Student: The target is a zinc finger DksA/TraR C4-type domain-containing protein: MDGTTSLNDGRLRGQDLDAPERGAHGHEASRPAAGDLTREQIEELTALLLERRRGDQAEAERLAESLGIVLSARSDATADDEHDPEGPTLSSEWSRLQALRGETSDDIRAVDAALDRIRQGTYGACARCGSPIGVDRLRARPTAELCIGCALVVDS

The starting binder is a nanobody, numbered sequentially along its chain: QVQLQESGGGSVQAGGSLRLSCVASGSGFSIIDMDWYRQAPGKQRELVAGILSNGNTFYGDFVKGRFTISRDNAKNTVYLQMDSLKPEDTAVYYCAALVLGPDPPLESYWGHGTQVTVSS

Predicted complex (target, then binder):
Amino acid sequence: MDGTTSLNDGRLRGQDLDAPERGAHGHEASRPAAGDLTREQIEELTALLLERRRGDQAEAERLAESLGIVLSARSDATADDEHDPEGPTLSSEWSRLQALRGETSDDIRAVDAALDRIRQGTYGACARCGSPIGVDRLRARPTAELCIGCALVVDS
Amino acid sequence: QVQLQESGGGSVQAGGSLRLSCVASGSGFSIIDMDWYRQAPGKQRELVAGILSNGNTFYGDFVKGRFTISRDNAKNTVYLQMDSLKPEDTAVYYCAALVLGPDPPLESYWGHGTQVTVSS
Repeated sequence: MDGTTSLNDGRLRGQDLDAPERGAHGHEASRPAAGDLTREQIEELTALLLERRRGDQAEAERLAESLGIVLSARSDATADDEHDPEGPTLSSEWSRLQALRGETSDDIRAVDAALDRIRQGTYGACARCGSPIGVDRLRARPTAELCIGCALVVDS
Repeated sequence: QVQLQESGGGSVQAGGSLRLSCVASGSGFSIIDMDWYRQAPGKQRELVAGILSNGNTFYGDFVKGRFTISRDNAKNTVYLQMDSLKPEDTAVYYCAALVLGPDPPLESYWGHGTQVTVSS
């Protein structure tokens, strides 16, 4: 589903406003434990995900600016392009920037999916086998959905 | 429940300085991220600066070293020091916080905003 989750402003939020009061019954006993992560580890990993998302957002903005510059240079260069050494270079630069834009967009989606798993209480559990992914793996790859064992299976 | 209260806005001449404060009140929550956003008339809201619970800071490109975000954990307060202000910085400035709580586990809150006006 490609809902219009508005994350353009570099925030995790983008949906509705504040949460209305839920009354006095929001007890901890109703939250499932997933992935054997402590509250402090979830705080740490949430901050890592947010930091990563901010870097991706800033990179997306820089790529958009660079693509605009390349488009402008291509328009100007076509008037002088008889053996213009920048012609093939501009086409290669366009392709490279578009690939980076795609990679950045994919990472933003993976980060947002990981944050959604935190909201749902399922973060840290392997999506394939249910075992803990492990805090050290999540520190290195906070968007990971699979434990190392299951990740090796799907990469084959 | 977490409530955010901004203060420190006002009018200043170009080249001047202002210090915004945002106080978070409430209990039972860990504040993971506190941000400042701004919105000028007719423009989209944009990130000015943010500070994560791990101390990492982030700034919008337009800031160019003129603003500094800092955090006082004992007071649950975030500050935005704005120096070398320009008329283009005129906007309503909003505090936002992402909070890790027991239920729901992750929730964000917004302040009501404080006006900053920079005269040429």

Tutor: All the structures and outcomes we discuss are computed predictions, plausible but unconfirmed by measurement.

Student: Could F58D give the binder a tighter hold on the target?

Tutor: No, the predicted hold is looser than that of the starting design, our baseline. Phe58, in the binder's CDR2 loop, rests against target Arg54. Aspartate could in principle pair with that arginine, but the mutant has no reliable modelled placement. A negative charge seems a poor substitute for the ring.

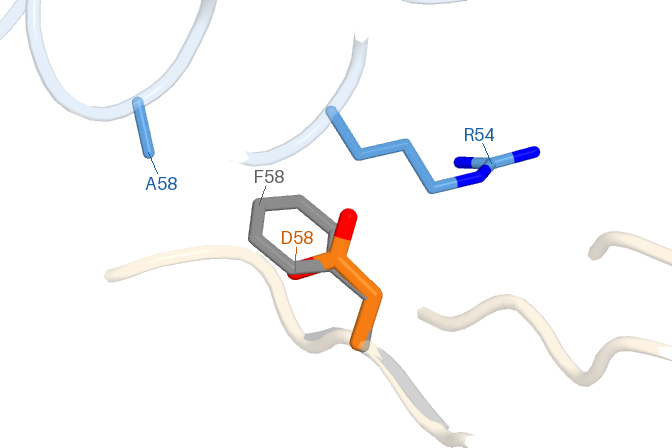
F58D is overlaid on the baseline pose, with the old side chain gray, the new one orange, and target Arg54 and Ala58 blue. The close-ups each come from a single predicted structure, whose polar contacts are dashed; a bond that most other predictions lack is treated as absent in the text.

Student: How does F58A compare: better binder, worse binder, or equivalent?

Tutor: A worse binder, by prediction. Alanine leaves only a methyl group where the ring meets target Arg54, and the docking is again uncertain. Both replacements remove a broad, flat surface, which suggests that this surface is what suits the arginine. Phe58 stays.

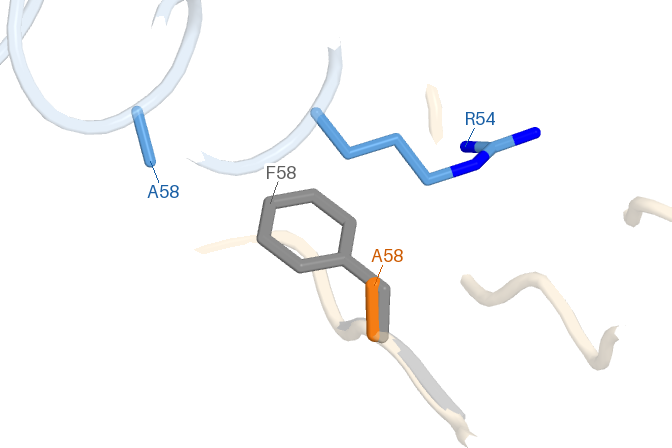
F58A is superimposed on the baseline pose beside target Arg54 and Ala58.

Student: Is the binder worse than the baseline after L106Q?

Tutor: Yes, it is predicted to bind far worse. Leu106 in CDR3 lies against target Arg119 and also makes a backbone hydrogen bond to it. Glutamine keeps the same backbone, so the likely problem is its polar side chain, though the mutant's placement is too uncertain to confirm that.

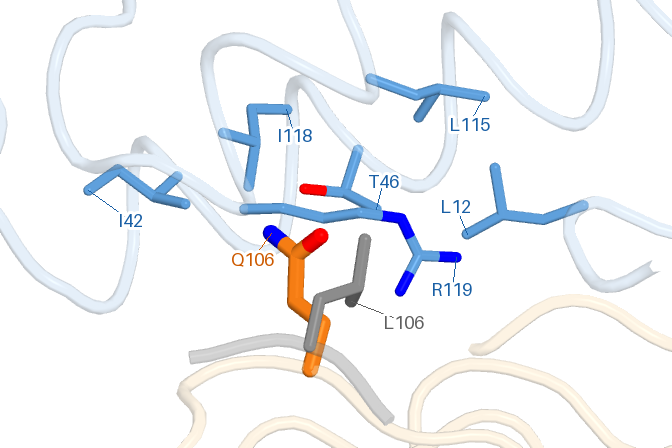
L106Q is laid onto the baseline pose among target Thr46, Leu115, Ile118 and Arg119.

Student: Is binding lost with L98G?

Tutor: Yes, computed binding declines sharply. Leu98 in CDR3 sits against target Leu50, and with glycine no dependable arrangement emerges. Removing the side chain probably leaves a gap, and it may also make the loop more flexible.

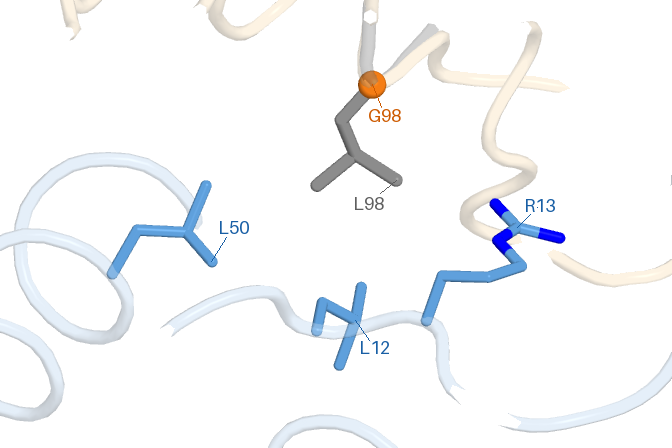
L98G appears on the baseline pose with target Leu12, Arg13 and Leu50.

Student: Could L100W tighten the hold?

Tutor: No, a looser hold is expected. Leu100 in CDR3 nestles against Ile42 and Glu43 on a target helix, with a backbone hydrogen bond to target Arg39. The mutant's contacts cannot be assigned with confidence, but tryptophan may be too bulky for that space.

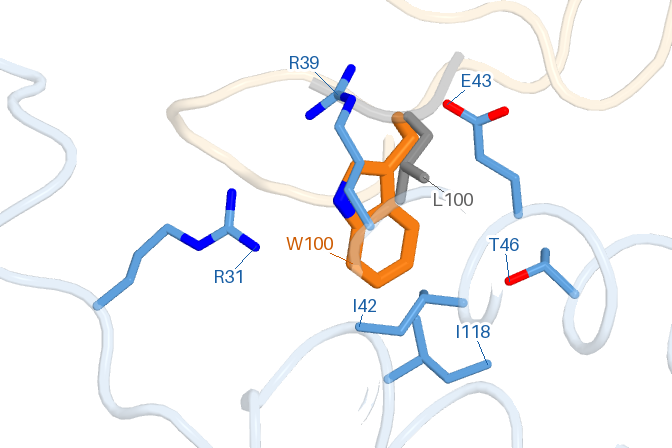
L100W is overlaid on the baseline pose near target Arg39, Ile42, Glu43 and Thr46.

Student: Is L106R better, worse, or equivalent?

Tutor: A much worse binder in the prediction, with no trustworthy docking. The replacement puts a positive charge where the binder's leucine touches target Arg119, so repulsion is possible. Since neutral glutamine also fares badly, the simpler inference is that this spot favors a nonpolar side chain.

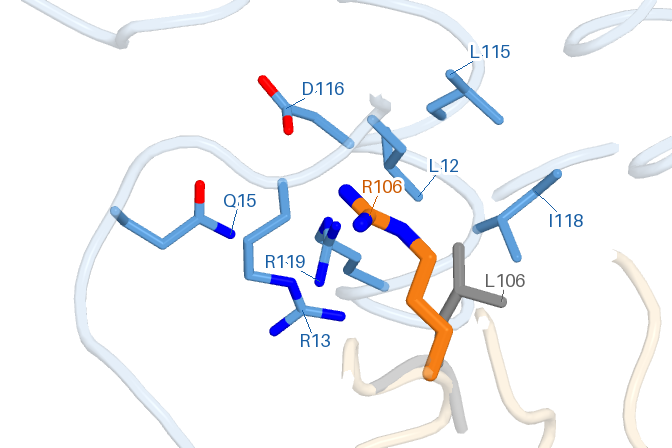
L106R is superimposed on the baseline pose near target Leu115, Asp116, Ile118 and Arg119.

Student: Does L98D leave the binder worse than the baseline?

Tutor: No, it is predicted to bind better. Asp98 still leans on target Leu50, as the leucine does, while the binder shifts and its Leu52 loses contact with that residue. Those contacts don't explain the gain. Taken with the glycine mutant, the result suggests that position 98 benefits from a side chain, which need not be hydrophobic. L98D joins the baseline.

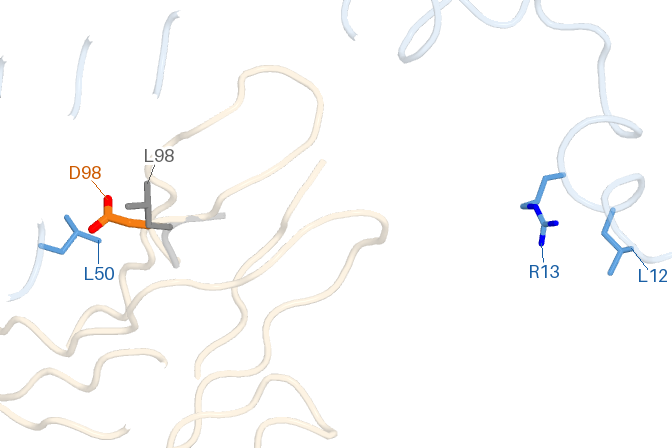
L98D is shown with target Leu12, Arg13 and Leu50.

Student: Does P102L cost any binding?

Tutor: Yes, predicted binding falls steeply. Pro102 in CDR3 only grazes target Arg39, and the leucine mutant has no well-defined placement. So slight a contact hardly accounts for the loss. Proline restricts the backbone, so it may help by shaping the loop for its neighbors.

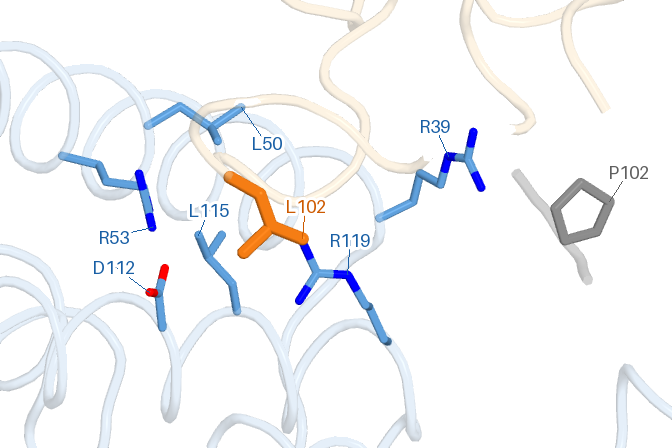
P102L is laid onto the baseline pose, with target residues including Arg39, Leu115 and Arg119.

Student: Could D33L give a tighter hold?

Tutor: Yes, the modelled hold is far tighter. Asp33 in CDR1 forms a salt bridge with target Arg54, whereas Leu33 settles against target Arg13 and Leu50. The binder repositions, and its Leu106 parts from target Leu115. Leucine suits both another leucine and the hydrocarbon stretch of an arginine, and such packing plausibly outweighs a salt bridge whose partners must shed water to meet. The baseline now carries D33L/L98D.

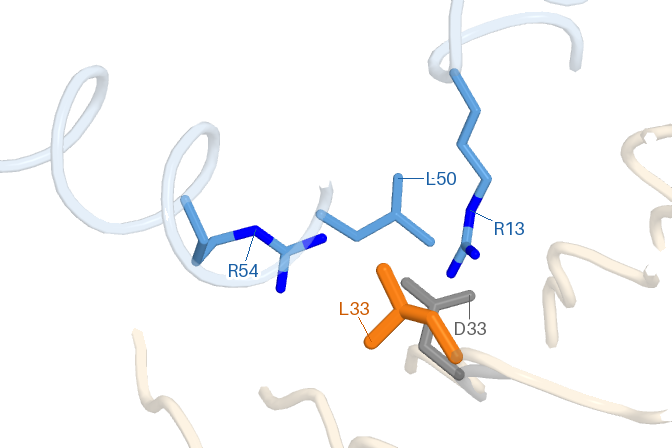
D33L is shown with the old binder laid onto the new pose, beside target Arg13, Leu50 and Arg54.

Student: How would you rate G101P: better, worse, or equivalent?

Tutor: Far worse in predicted binding. Gly101 in CDR3 just brushes target Arg39, and Pro101 gains a backbone hydrogen bond to it. But the binder moves: its Ser30 loses a hydrogen bond to that arginine, and its Leu106 comes away from target Ile118 and Arg119. Proline probably forces a loop shape that sacrifices more than it gains.

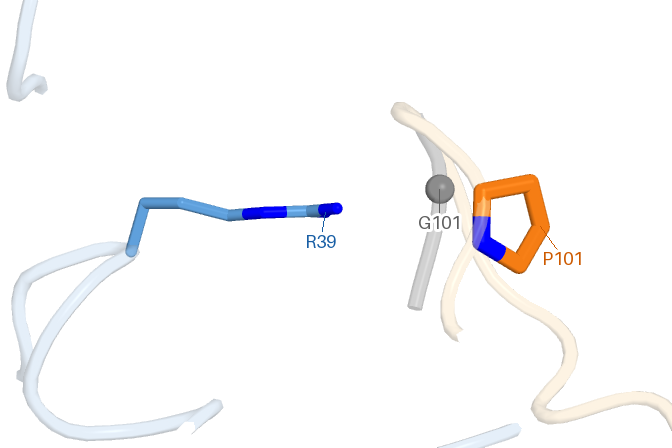
G101P is shown beside target Arg39.

Student: Is the binder worse than the baseline after N56H?

Tutor: No, it is expected to bind about the same. Asn56 in CDR2 hydrogen-bonds to target Glu51. Histidine keeps such a bond in a shifted pose and also presses against the glutamate. Either polar side chain appears to serve, and the added contact brings no clear benefit, so the baseline keeps Asn56.

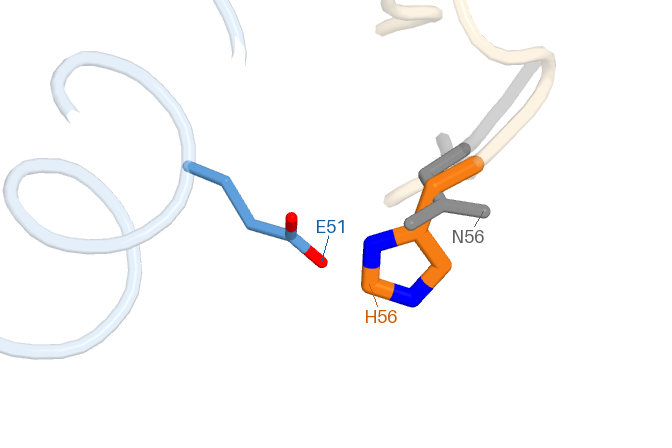
N56H is shown beside target Glu51.

Student: Is binding lost with L33G?

Tutor: Yes, modelled binding declines. The binder's Leu33 touches target Arg13 and Leu50, while glycine makes no consistent contact. As the pose adjusts, binder Asp98 gains a salt bridge to target Arg54, and framework Leu47 loses its contact with that arginine. The new charge pair evidently doesn't compensate. Leucine outperforms both aspartate and glycine, which suggests that its own packing matters, beyond simply removing a charge.

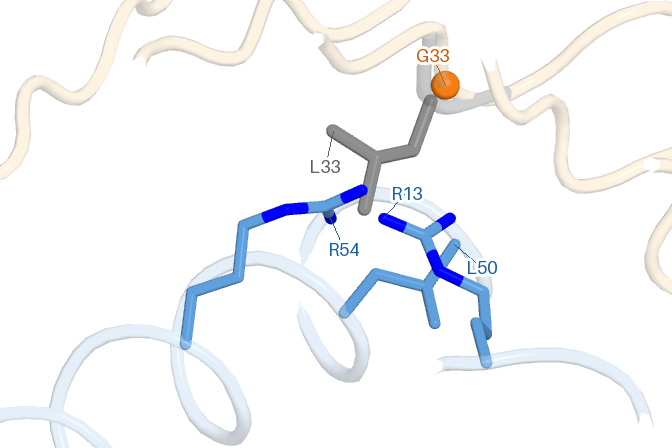
L33G is shown with target Arg13, Leu50 and Arg54.

Student: Might L106M strengthen the grip?

Tutor: No, the computed grip is weaker. In this baseline, binder Leu106 fits against target Thr46, Ile118 and Arg119. Methionine keeps those partners and also reaches target Leu50 and Leu115. The binder shifts, bringing its Arg45 and Trp110 against target Leu7 and its Leu100 against target Thr46. This wider contact doesn't explain the decline. Perhaps branched leucine fits better, or flexible methionine costs more to hold still.

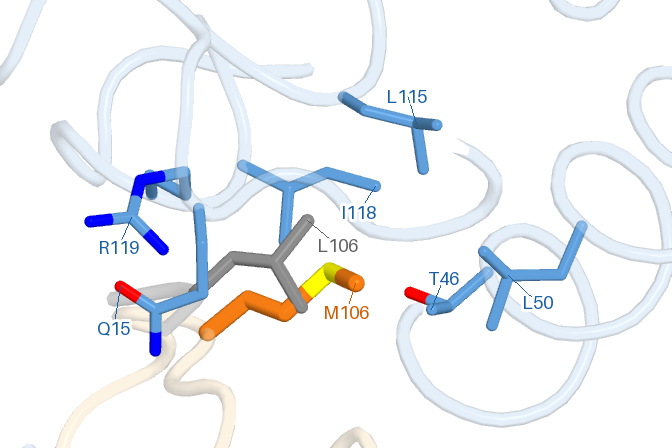
L106M is shown among target Thr46, Leu50, Leu115, Ile118 and Arg119.

Student: Does G101D make a better, worse, or equivalent binder?

Tutor: An equivalent one, as predicted. Although the pose moves, binder Asp101 only skims target Arg39, just as glycine does, and no salt bridge appears. The position can apparently accept a side chain, which points to backbone restriction as the trouble with proline. Gly101 stays.

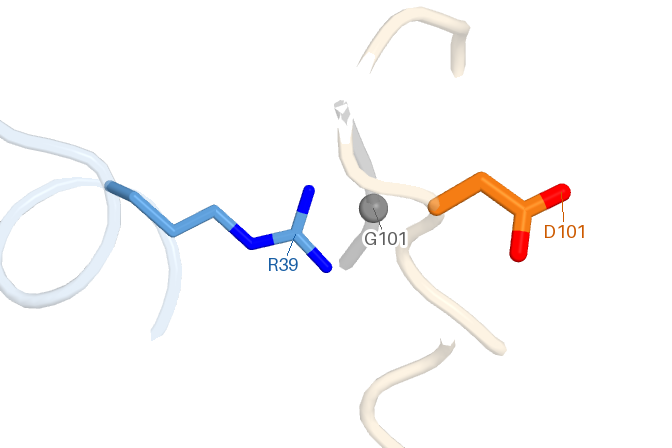
G101D is shown beside target Arg39.

Student: Does the binder fall below the baseline with L52N?

Tutor: Yes, it is predicted to bind much worse. Leu52 in CDR2 lies against target Glu51, and asparagine trades that packing for a hydrogen bond to the same residue as the binder shifts. Both polar groups can already bond with water, so the new bond may repay little of the lost nonpolar contact.

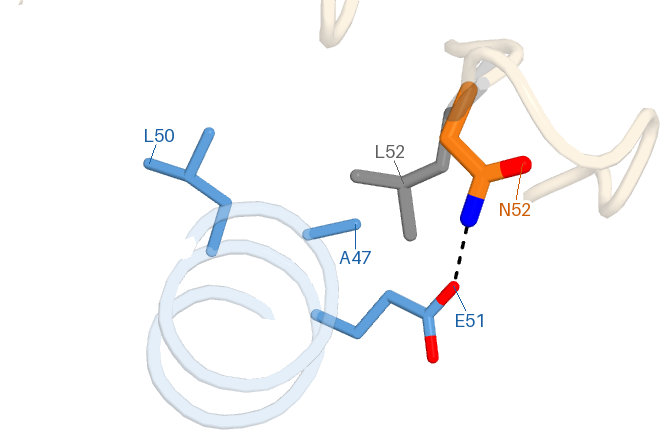
L52N is shown with target Ala47, Leu50 and Glu51.

Student: Which design is best overall?

Tutor: The D33L/L98D mutant, which is predicted to bind far better than the start, with moderate confidence in its modelled interface. Its sequence is: QVQLQESGGGSVQAGGSLRLSCVASGSGFSIILMDWYRQAPGKQRELVAGILSNGNTFYGDFVKGRFTISRDNAKNTVYLQMDSLKPEDTAVYYCAADVLGPDPPLESYWGHGTQVTVSS

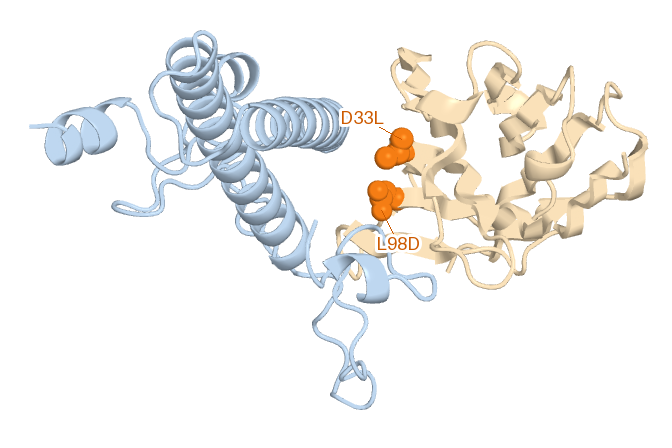
The whole final complex shows the target in pale blue and the binder in pale orange, with the D33L/L98D side chains as orange spheres.

Student: What does this target want from a binder?

Tutor: The predictions favor nonpolar packing along the target's helices, supported by well-placed polar groups. Around target Arg13 and Leu50, they prefer leucine at binder position 33 and aspartate at 98. In the final model, Asp98 forms a salt bridge with target Arg13, and binder Asp35 pairs with both target Arg13 and Arg54. Binder Ser30 and Ile32 also engage the helix around target Glu43, though no mutant tests positions 30, 32 or 35.

In CDR2, the predictions favor leucine at 52 against target Glu51, an aromatic ring at 58 against target Arg54, and a hydrogen-bonding asparagine or histidine at 56. In CDR3, they favor leucine at 100 against target Ile42 and Glu43, and leucine at 106 against target Thr46, Ile118 and Arg119, with glycine or aspartate at 101 and proline at 102.

They argue against glycine at binder positions 33 or 98, removing the ring at 58, tryptophan at 100, proline at 101 and leucine at 102. They also disfavor trading the leucines at 52 and 106 for polar side chains, and at 106 even methionine falls short, despite touching more of the target.